# Fitting a minibinder to a strand edge and a hydrophobic surface

An exposed strand edge offers backbone hydrogen bonds, while the nonpolar surface beside it calls for side chains of matching shape. A binder at this site has to satisfy both at once and accommodate the charges around the rim. The target is a putative restriction endonuclease domain-containing protein from Leptolyngbya sp. 'hensonii', and its partner is an 81-residue minibinder. Every structure and every effect on binding described here comes from calculation, not experiment.

Target sequence: MNSLSQPISSAYNFGQRWHSSQNDPYAPQPDAALFIGASSGGPVRLSNDDYIEGAPELLAEIAASSAAIDLGDKKRAYRRNGVQEYLVWRVYDRQIDWFRLQDGDYVSLPVDEQGIMRSQVFPGLWLAVSAMLSGEMQAVLAALNLGLSSTEYLVFKQRLAIPQS

Starting binder: MKIIPNSSGEYIVLFNSADDALELLLEQIYPRKEEKLADDDDEEELERIERKRERILERFARRDSDDDNVEGIVVFRRRRR

Computed backbone of the complex, before any changes:
């Protein structure tokens, strides 16, 4: 009997590179990325020419005139590459979408009763959505400071301090 | 905190502190949005926004961190001039 199914190992052969080289002129270039360092177990590496290899845990795009691309082609590319969270600020629609990867699909993070969205891949990253949209940075940072005082953040921070060699 | 400019005009920011990485991310998003909305021909406005972003980076660069662990790394895409 030859049960030779290895579909899971084949899925791990997808290359994920973020670099400035010209060998992939259509590679997406996000506005911001946040990732966990390799010493803390993160998958991202820095290449010799200082570009990112591997999928950052979070990417952010500010979508002005080309929002359809950020919600279409770029979103599909980031999903295929295993980017765990994708935040899109649709400037002209005055809206922030924040997706997380769940079972191969992007689903929206909820906004709570206080208007806060909370990252799952970066516990403690709490975003006051209306404040960010209006540029009220004192309120944005106040909401973040509440997140940085949360138990989930303190546990996460302790995990980051333990090297993964 | 280390700030590493690369040849494509991006900054790679390496932190000893997850607190700083999360705070810097949020502080950079709004000026980045202003930069993308600014008229490419409005040099005065673009310079104002760039100085705002630089002052934010300078404030974080002046912070002293004794933690040797890499907690988070923020990569910001600099607008080409």
């Amino acid at each position: 009997m030859n049960s030779l199914s290895q579909p899971i190992s084949s899925a791990y052969n997808f290359g994920q590179r973020w670099h400035s080289s010209q060998n992939d002129p259509y590679a997406p270039q996000p506005d911001a990325a946040l990732f966990i360092g390799a010493s803390s177990g993160g998958p991202v590496r820095l290449s010799n020419d200082d570009y990112i290899e591997g999928a950052p845990e979070l990417l952010a795009e500010i979508a002005a005139s080309s929002a359809a691309i950020d919600l279409g082609d770029k979103k599909r590319a980031y999903r295929r590459n295993g980017v765990q969270e994708y935040l899109v600020w649709r400037v002209y629609d005055r809206q922030i979408d924040w997706f997380r990867l769940q079972d191969g699909d992007y689903v929206s993070l909820p906004v709570d009763e206080q208007g806060i969205m909370r990252s799952q891949v970066f516990p403690g990253l709490w975003l006051a959505v209306s404040a960010m949209l209006s540029g009220e940075m004192q309120a944005v940072l106040a909401a973040l400071n509440l997140g940085l005082s949360s138990t989930e953040y303190l546990v996460f921070k302790q995990r980051l301090a333990i090297p993964q060699s | 905190m280390k700030i590493i400019p690369n040849s494509s005009g991006e900054y790679i920011v390496l932190f000893n502190s997850a607190d700083d990485a999360l705070e810097l991310l949020l502080e950079q998003i709004y000026p980045r949005k202003e930069e993308k909305l600014a008229d490419d021909d409005d040099e005065e406005e673009l310079e104002r926004i760039e100085r705002k972003r630089e002052r934010i980076l300078e404030r974080f660069a002046r912070r002293d961190s004794d933690d040797d662990n890499v907690e988070g790394i923020v990569v910001f895409r600099r607008r080409r001039r």

The binder's first helix lays L22, L25, L26 and I29 against the nonpolar surface, with salt bridges from D19 to target K157 and from R32 and K36 to target D31. Its third strand pairs with the backbone of target D31, A33 and F35.

Each mutant is compared with the baseline, the best design so far, and its replacements carry forward only if it becomes the new baseline. Replaced residues always belong to the binder.

## L25F and E71R

In the first helix, L25 touches only target L34, while the loop residue E71 rests against target L160. The double mutant is predicted to bind better and becomes the baseline.

F25 reaches target A32, A33, L34, L58, A60 and L125, and R71 adds a backbone hydrogen bond to target G37. The ring plausibly fills space that leucine leaves empty, although neither replacement is tested alone.

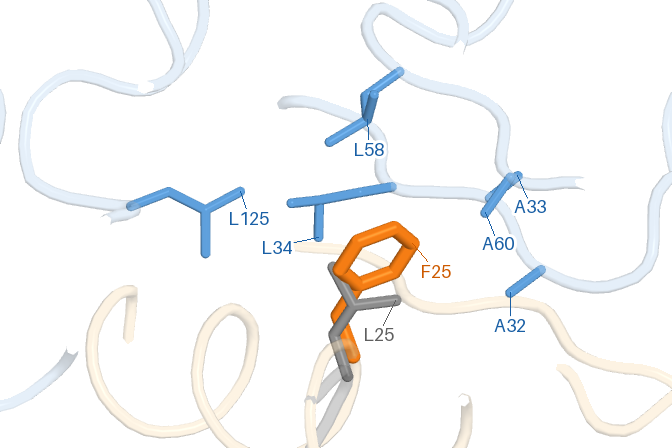
L25F beside target A32, L34, L58 and L125, with the old side chain gray, the new one orange and target residues blue. Only one of the repeated predictions is pictured each time, with dashes for its possible hydrogen bonds; the text goes by what most predictions agree on, which may be fewer bonds.

## N6D, I12V and L26F

N6 hydrogen-bonds to the backbone of target D50, I12 touches target I52, and L26 sits against target L125, V140 and L144. The combination is computed to be unfavorable.

D6 has no lasting contact and V12 only grazes the target. F26 reaches further, to target W126, L127 and M132, but the binder shifts. Aspartate's lack of a side-chain hydrogen-bond donor, or the bulk of the ring, could be responsible.

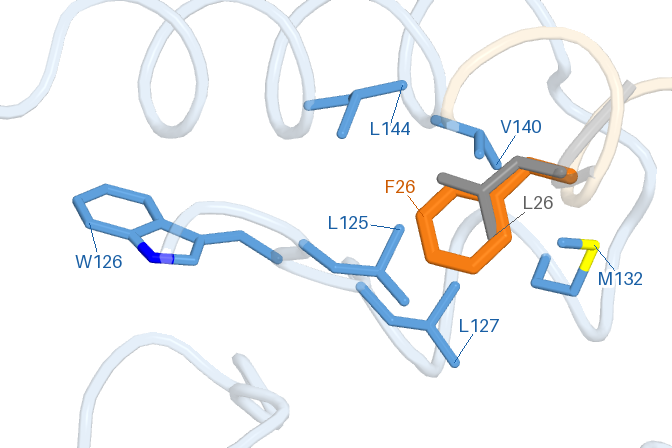
L26F among target L125, W126, L127, M132, V140 and L144.

## Y30T and R77D

Y30 lies against target W89, M132 and G135, while R77 hydrogen-bonds to target Q29 and pairs with the backbone of target D31. The modelled interface deteriorates sharply.

In a shifted pose, T30 touches target M132 and M137 but not W89, and D77 scarcely meets target D31. Lost aromatic packing and repulsion between the aspartates are both plausible causes.

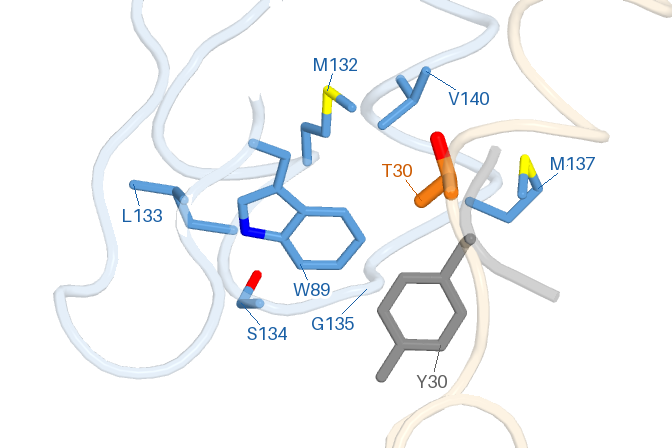
Y30T with target W89, M132, G135 and M137.

## D19L and F25T

D19 hydrogen-bonds to target Y153 and forms a salt bridge with target K157, and F25 occupies the hollow around target L34 and L58. This mutant is strongly disfavored by the calculation.

No reliable pose emerges, so new contacts cannot be described. Removing a polar anchor while shrinking a large nonpolar side chain probably leaves the helix poorly held.

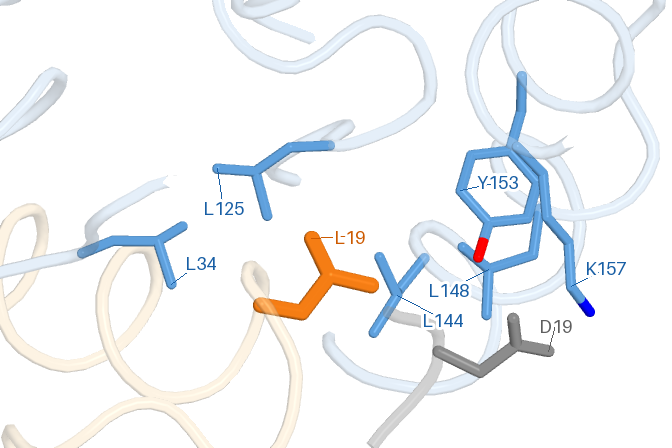
D19L laid onto the earlier design's pose, near target L148, Y153 and K157.

## S8L, E27D and I29R

The loop residue S8 touches target Y51. On the helix, E27 meets target L141, and I29 meets target W89 and M132. The mutant is predicted to bind far worse.

The binder cannot be placed with confidence. Arginine would bring a charge onto a nonpolar patch, a likely cost, though the other replacements may contribute.

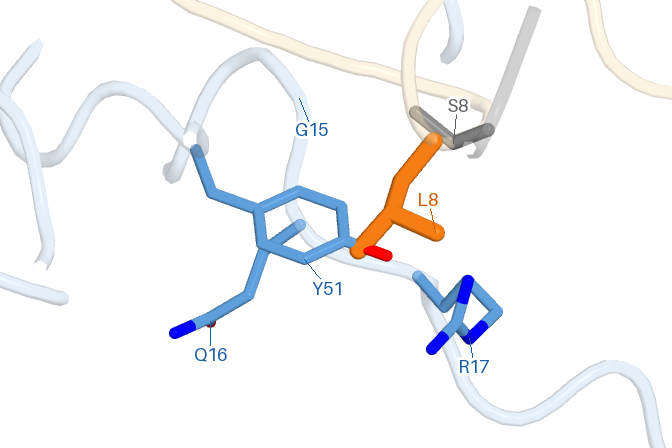
S8L laid onto the earlier design's pose, near target G15, Q16, R17 and Y51.

## L22V, K33F and V74D

L22 nestles against target F122, L125 and Y153, K33 lies along target I62, W89 and V91, and V74 brushes target A33 and L34. Together, the replacements are predicted to diminish binding greatly.

There is no dependable pose to inspect. Valine is shorter than leucine and less suited to a helix, and aspartate suits strands poorly, so both binding elements may suffer.

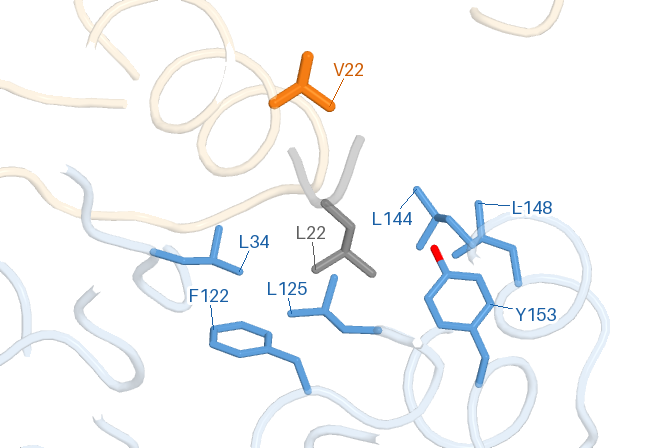
L22V laid onto the earlier design's pose, near target F122, L125 and Y153.

## E23Y and F25Y

E23 contacts target L141 and L144, and F25 sits among target A32, A33, L34, L58, A60 and L125. The calculation disfavors the pair.

Y23 gains target L148 and a hydrogen bond to target N145, but Y25 loses target A33, A60 and L125. A hydroxyl may fit badly in this nonpolar hollow, outweighing the gains next door.

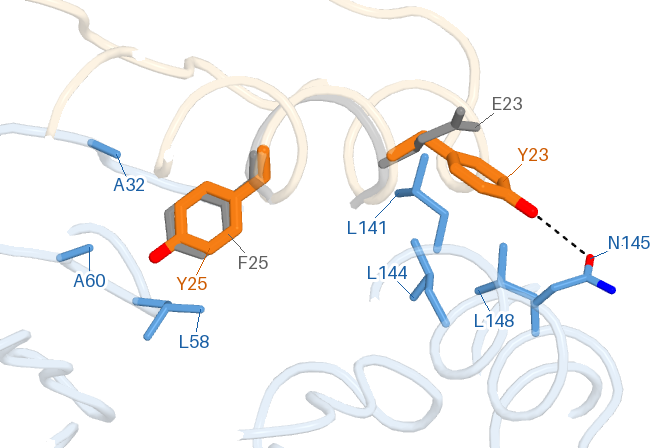
F25Y and E23Y with target A32, L58, L141, L144 and N145.

## E10D, F25M and Y30H

E10, in the second strand, has no stable partner. F25 fills the hollow around target L34, and Y30 covers target W89, M132 and G135. The modelled interface deteriorates.

D10 reaches target G15 and H30 hydrogen-bonds to the backbone of target M132, but M25 keeps only target A32 and L58. Thinner packing there may contribute, although its effect is not isolated.

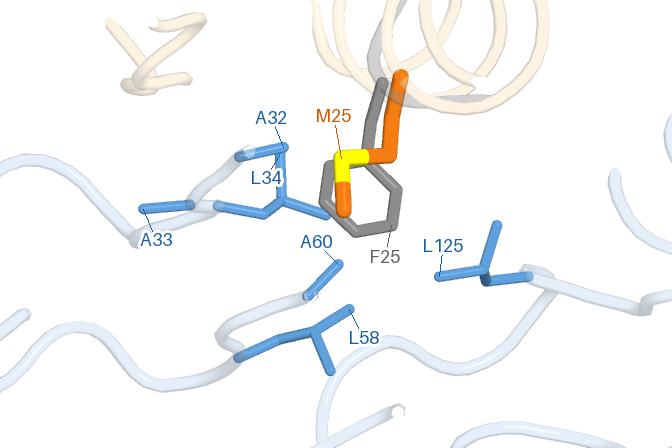
F25M with target A32, L34, L58 and L125.

## L37T

Toward the end of the first helix, L37 rests on target V91 and Y92. This single replacement is computed to be highly unfavorable.

T37 holds no steady contact, and binder I29 and R32 lose their packing against target W89 and D31, respectively. Threonine is shorter, more polar and a poorer helix former, which suggests that leucine helps seat this end of the helix.

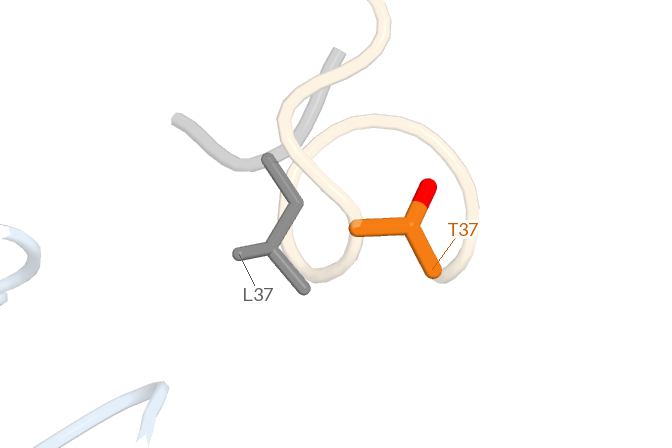
L37T, with the old binder laid onto the new pose.

## D19S, R32K and V74P

D19 bonds to target Y153 and K157, R32 forms a salt bridge with target D31, and V74 lightly touches target A33 and L34. Much worse binding is predicted.

The binder adopts a different pose in which none of the new residues keeps a contact. Serine lacks the charge for a salt bridge, and proline removes a backbone NH and may distort the pairing strand.

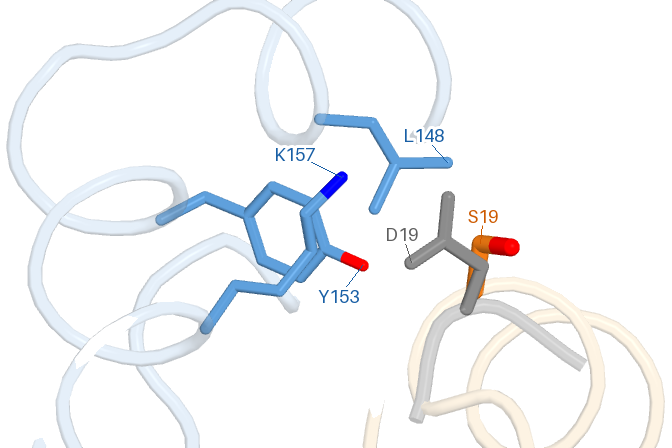
D19S with target L148, Y153 and K157.

## G72L

G72, in the third strand, only skims target F35 and G37. Leucine is predicted to boost binding, and it joins the baseline.

L72 packs against target I36, F122 and L160. Because it is the only replacement, it earns the credit, most likely for covering nonpolar surface that glycine cannot reach.

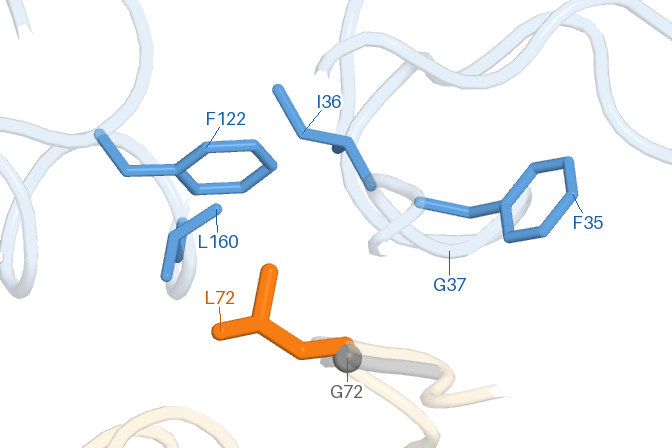
G72L with target F35, I36, G37, F122 and L160.

## R77P

R77 hydrogen-bonds to target Q29, touches target P30 and pairs with the backbone of target D31, but lies near the like-charged target R17. Predicted binding is essentially unchanged, so the baseline stays.

P77 still touches target D31 but makes neither hydrogen bond. Relief from charge repulsion may offset that loss.

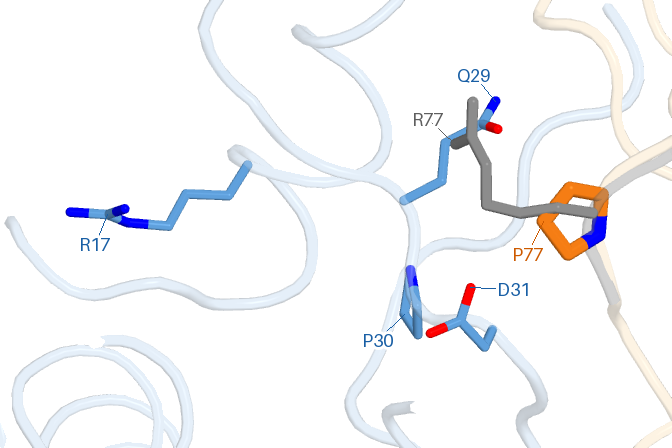
R77P with target R17, Q29, P30 and D31.

## S8N, F25L and R71D

S8 hydrogen-bonds to target R17 and Y51, F25 occupies its hollow, and R71 pairs with target G37 while touching target L160 and A161. The calculation finds little difference, and the baseline is retained.

L25 touches only target L34, but N8 gains a hydrogen bond to target Q29 and D71 gains one to target S40. These may compensate for the lost packing, or the ring may matter less than its contacts suggest.

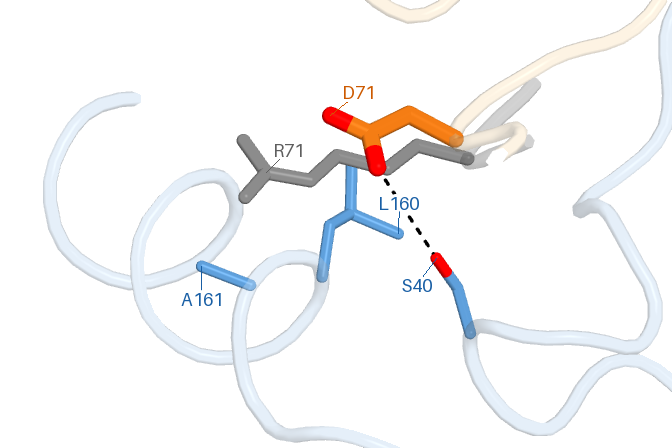
R71D with target S40, L160 and A161.

## S8Y, I29Y and V75W

S8 bonds to target R17 and Y51, I29 lies on target W89 and M132, and V75 pairs with target A33 while touching target F35. These replacements are computed to be very unfavorable.

The pose shifts, Y8 and Y29 find no stable partners, and W75 merely grazes target Y12. The large rings probably cannot all fit where the smaller side chains sit.

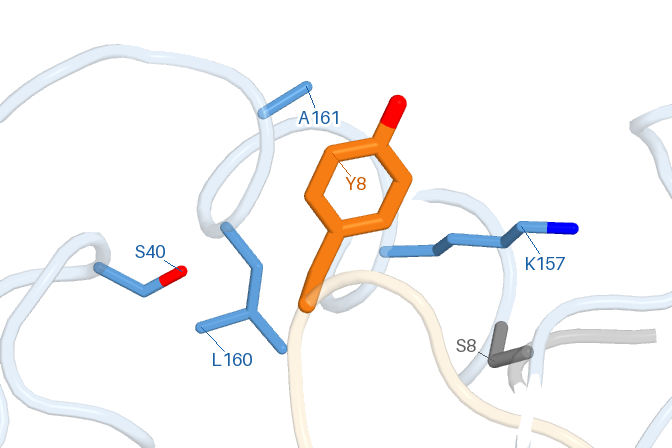
S8Y, with the old binder laid onto the new pose and target S40, K157, L160 and A161 drawn.

## S7G, S8N and N69G

All three positions lie in loops. S7 hydrogen-bonds to target Y51, S8 bonds to target R17 and Y51, and N69 hardly reaches target S39. The modelled interface improves, making this mutant the baseline.

G7 has no steady contact, N8 hydrogen-bonds to target Q29 while resting on target Y51, and G69 forms a backbone hydrogen bond with target I162. Glycine's flexibility may let the loops settle against the target, but the credit belongs to the set.

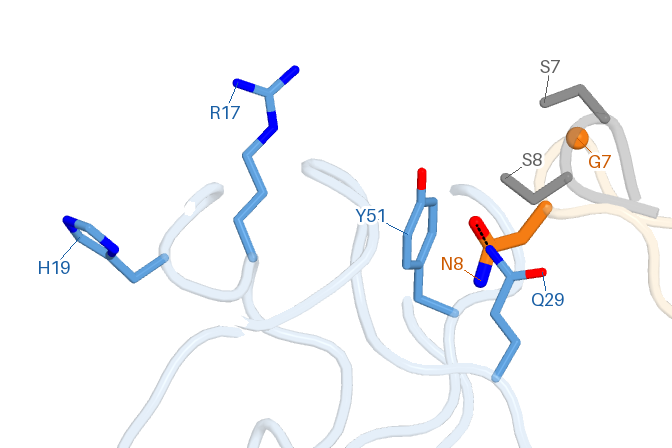
S8N and S7G with target R17, H19, Q29 and Y51.

## E27L, K33M and R71E

E27 touches target L141, K33 lies along target I62, W89 and V91, and the backbone of R71 bonds to target G37 and S40. The mutant is predicted to bind about equally well and is not carried forward.

L27 and M33 keep the same partners, while E71 keeps its backbone bonds and adds hydrogen bonds to target A38 and S39. These positions seem to rely more on aliphatic packing or backbone contacts than on charge.

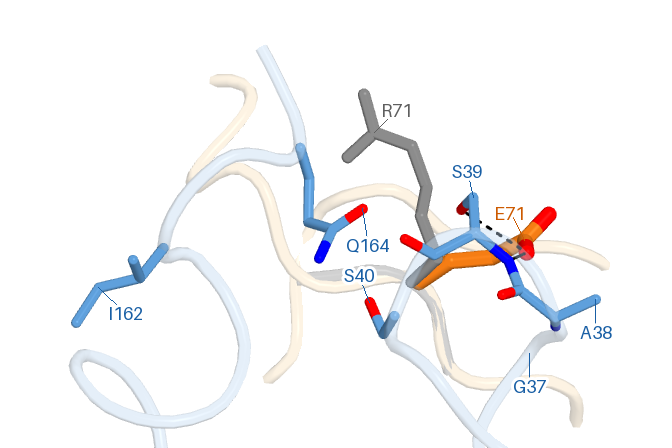
R71E with target G37, A38, S39 and S40.

## E27F and V74Y

E27 leans on target L141, and V74 makes only slight contact with target A33 and L34. The two aromatic replacements are predicted to diminish binding.

F27 adds target M137, and Y74 packs against target A32, A33 and L34. Elsewhere, binder I4 and N6 lose packing on target D50, and binder L22 loses target L144. These mixed changes do not clearly explain the result.

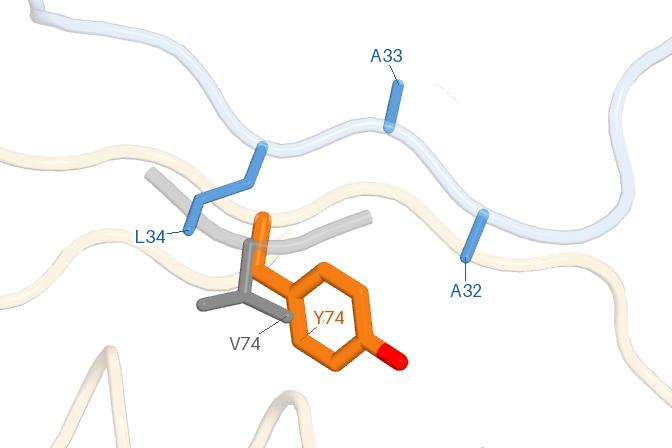
V74Y with target A32, A33 and L34.

## I4V, F25G and K33N

I4, in the first strand, touches target D50. F25 fills the hollow around target L34, and K33 spans target I62, W89 and V91. The mutant is disfavored by the calculation.

V4 and G25 lose steady contact, and N33 retains only target W89. Every replacement is smaller than its predecessor, so lost packing is a likely cause.

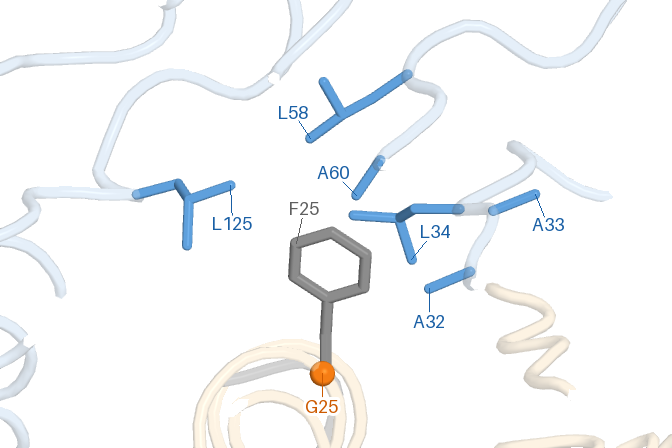
F25G with target A32, L34, L58 and L125.

## The design with S7G, S8N, L25F, N69G, E71R and G72L

The best design overall carries these six replacements. It is predicted to bind far better than the starting binder, and its interface is modelled with confidence.

Final binder: MKIIPNGNGEYIVLFNSADDALELFLEQIYPRKEEKLADDDDEEELERIERKRERILERFARRDSDDDGVRLIVVFRRRRR

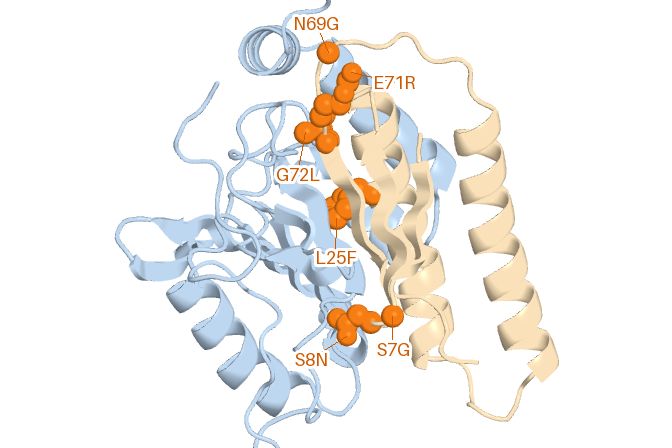
The whole final complex, with the target pale blue, the binder pale orange and side chains that differ from the start shown as orange spheres.

## What this target wants from a binder

The predictions favor a helix with a closely fitted nonpolar face: leucine at binder positions 22, 26 and 37, isoleucine at 29, tyrosine at 30 and a long side chain at 33. Phenylalanine fills the hollow at 25 most fully, though leucine is tolerated in one combination. Around that face, the favored designs keep D19 against target Y153 and K157, and R32 and K36 against target D31.

They also favor a strand that pairs through binder I73 and V75 and places L72 against target I36 and F122, together with G7, N8 and G69 in the loops. Binder position 71 appears to accept either charge, and 77 tolerates proline.

The clearest replacement to avoid is threonine at 37. Evidence from combined replacements also argues against charge at 29, loss of aspartate at 19, polar residues or glycine at 25, aspartate or proline at 74, and large rings at 26, 29, 74 or 75. Added bulk is most clearly favored where it covers unused nonpolar surface and leaves the helix and strand pairing in place.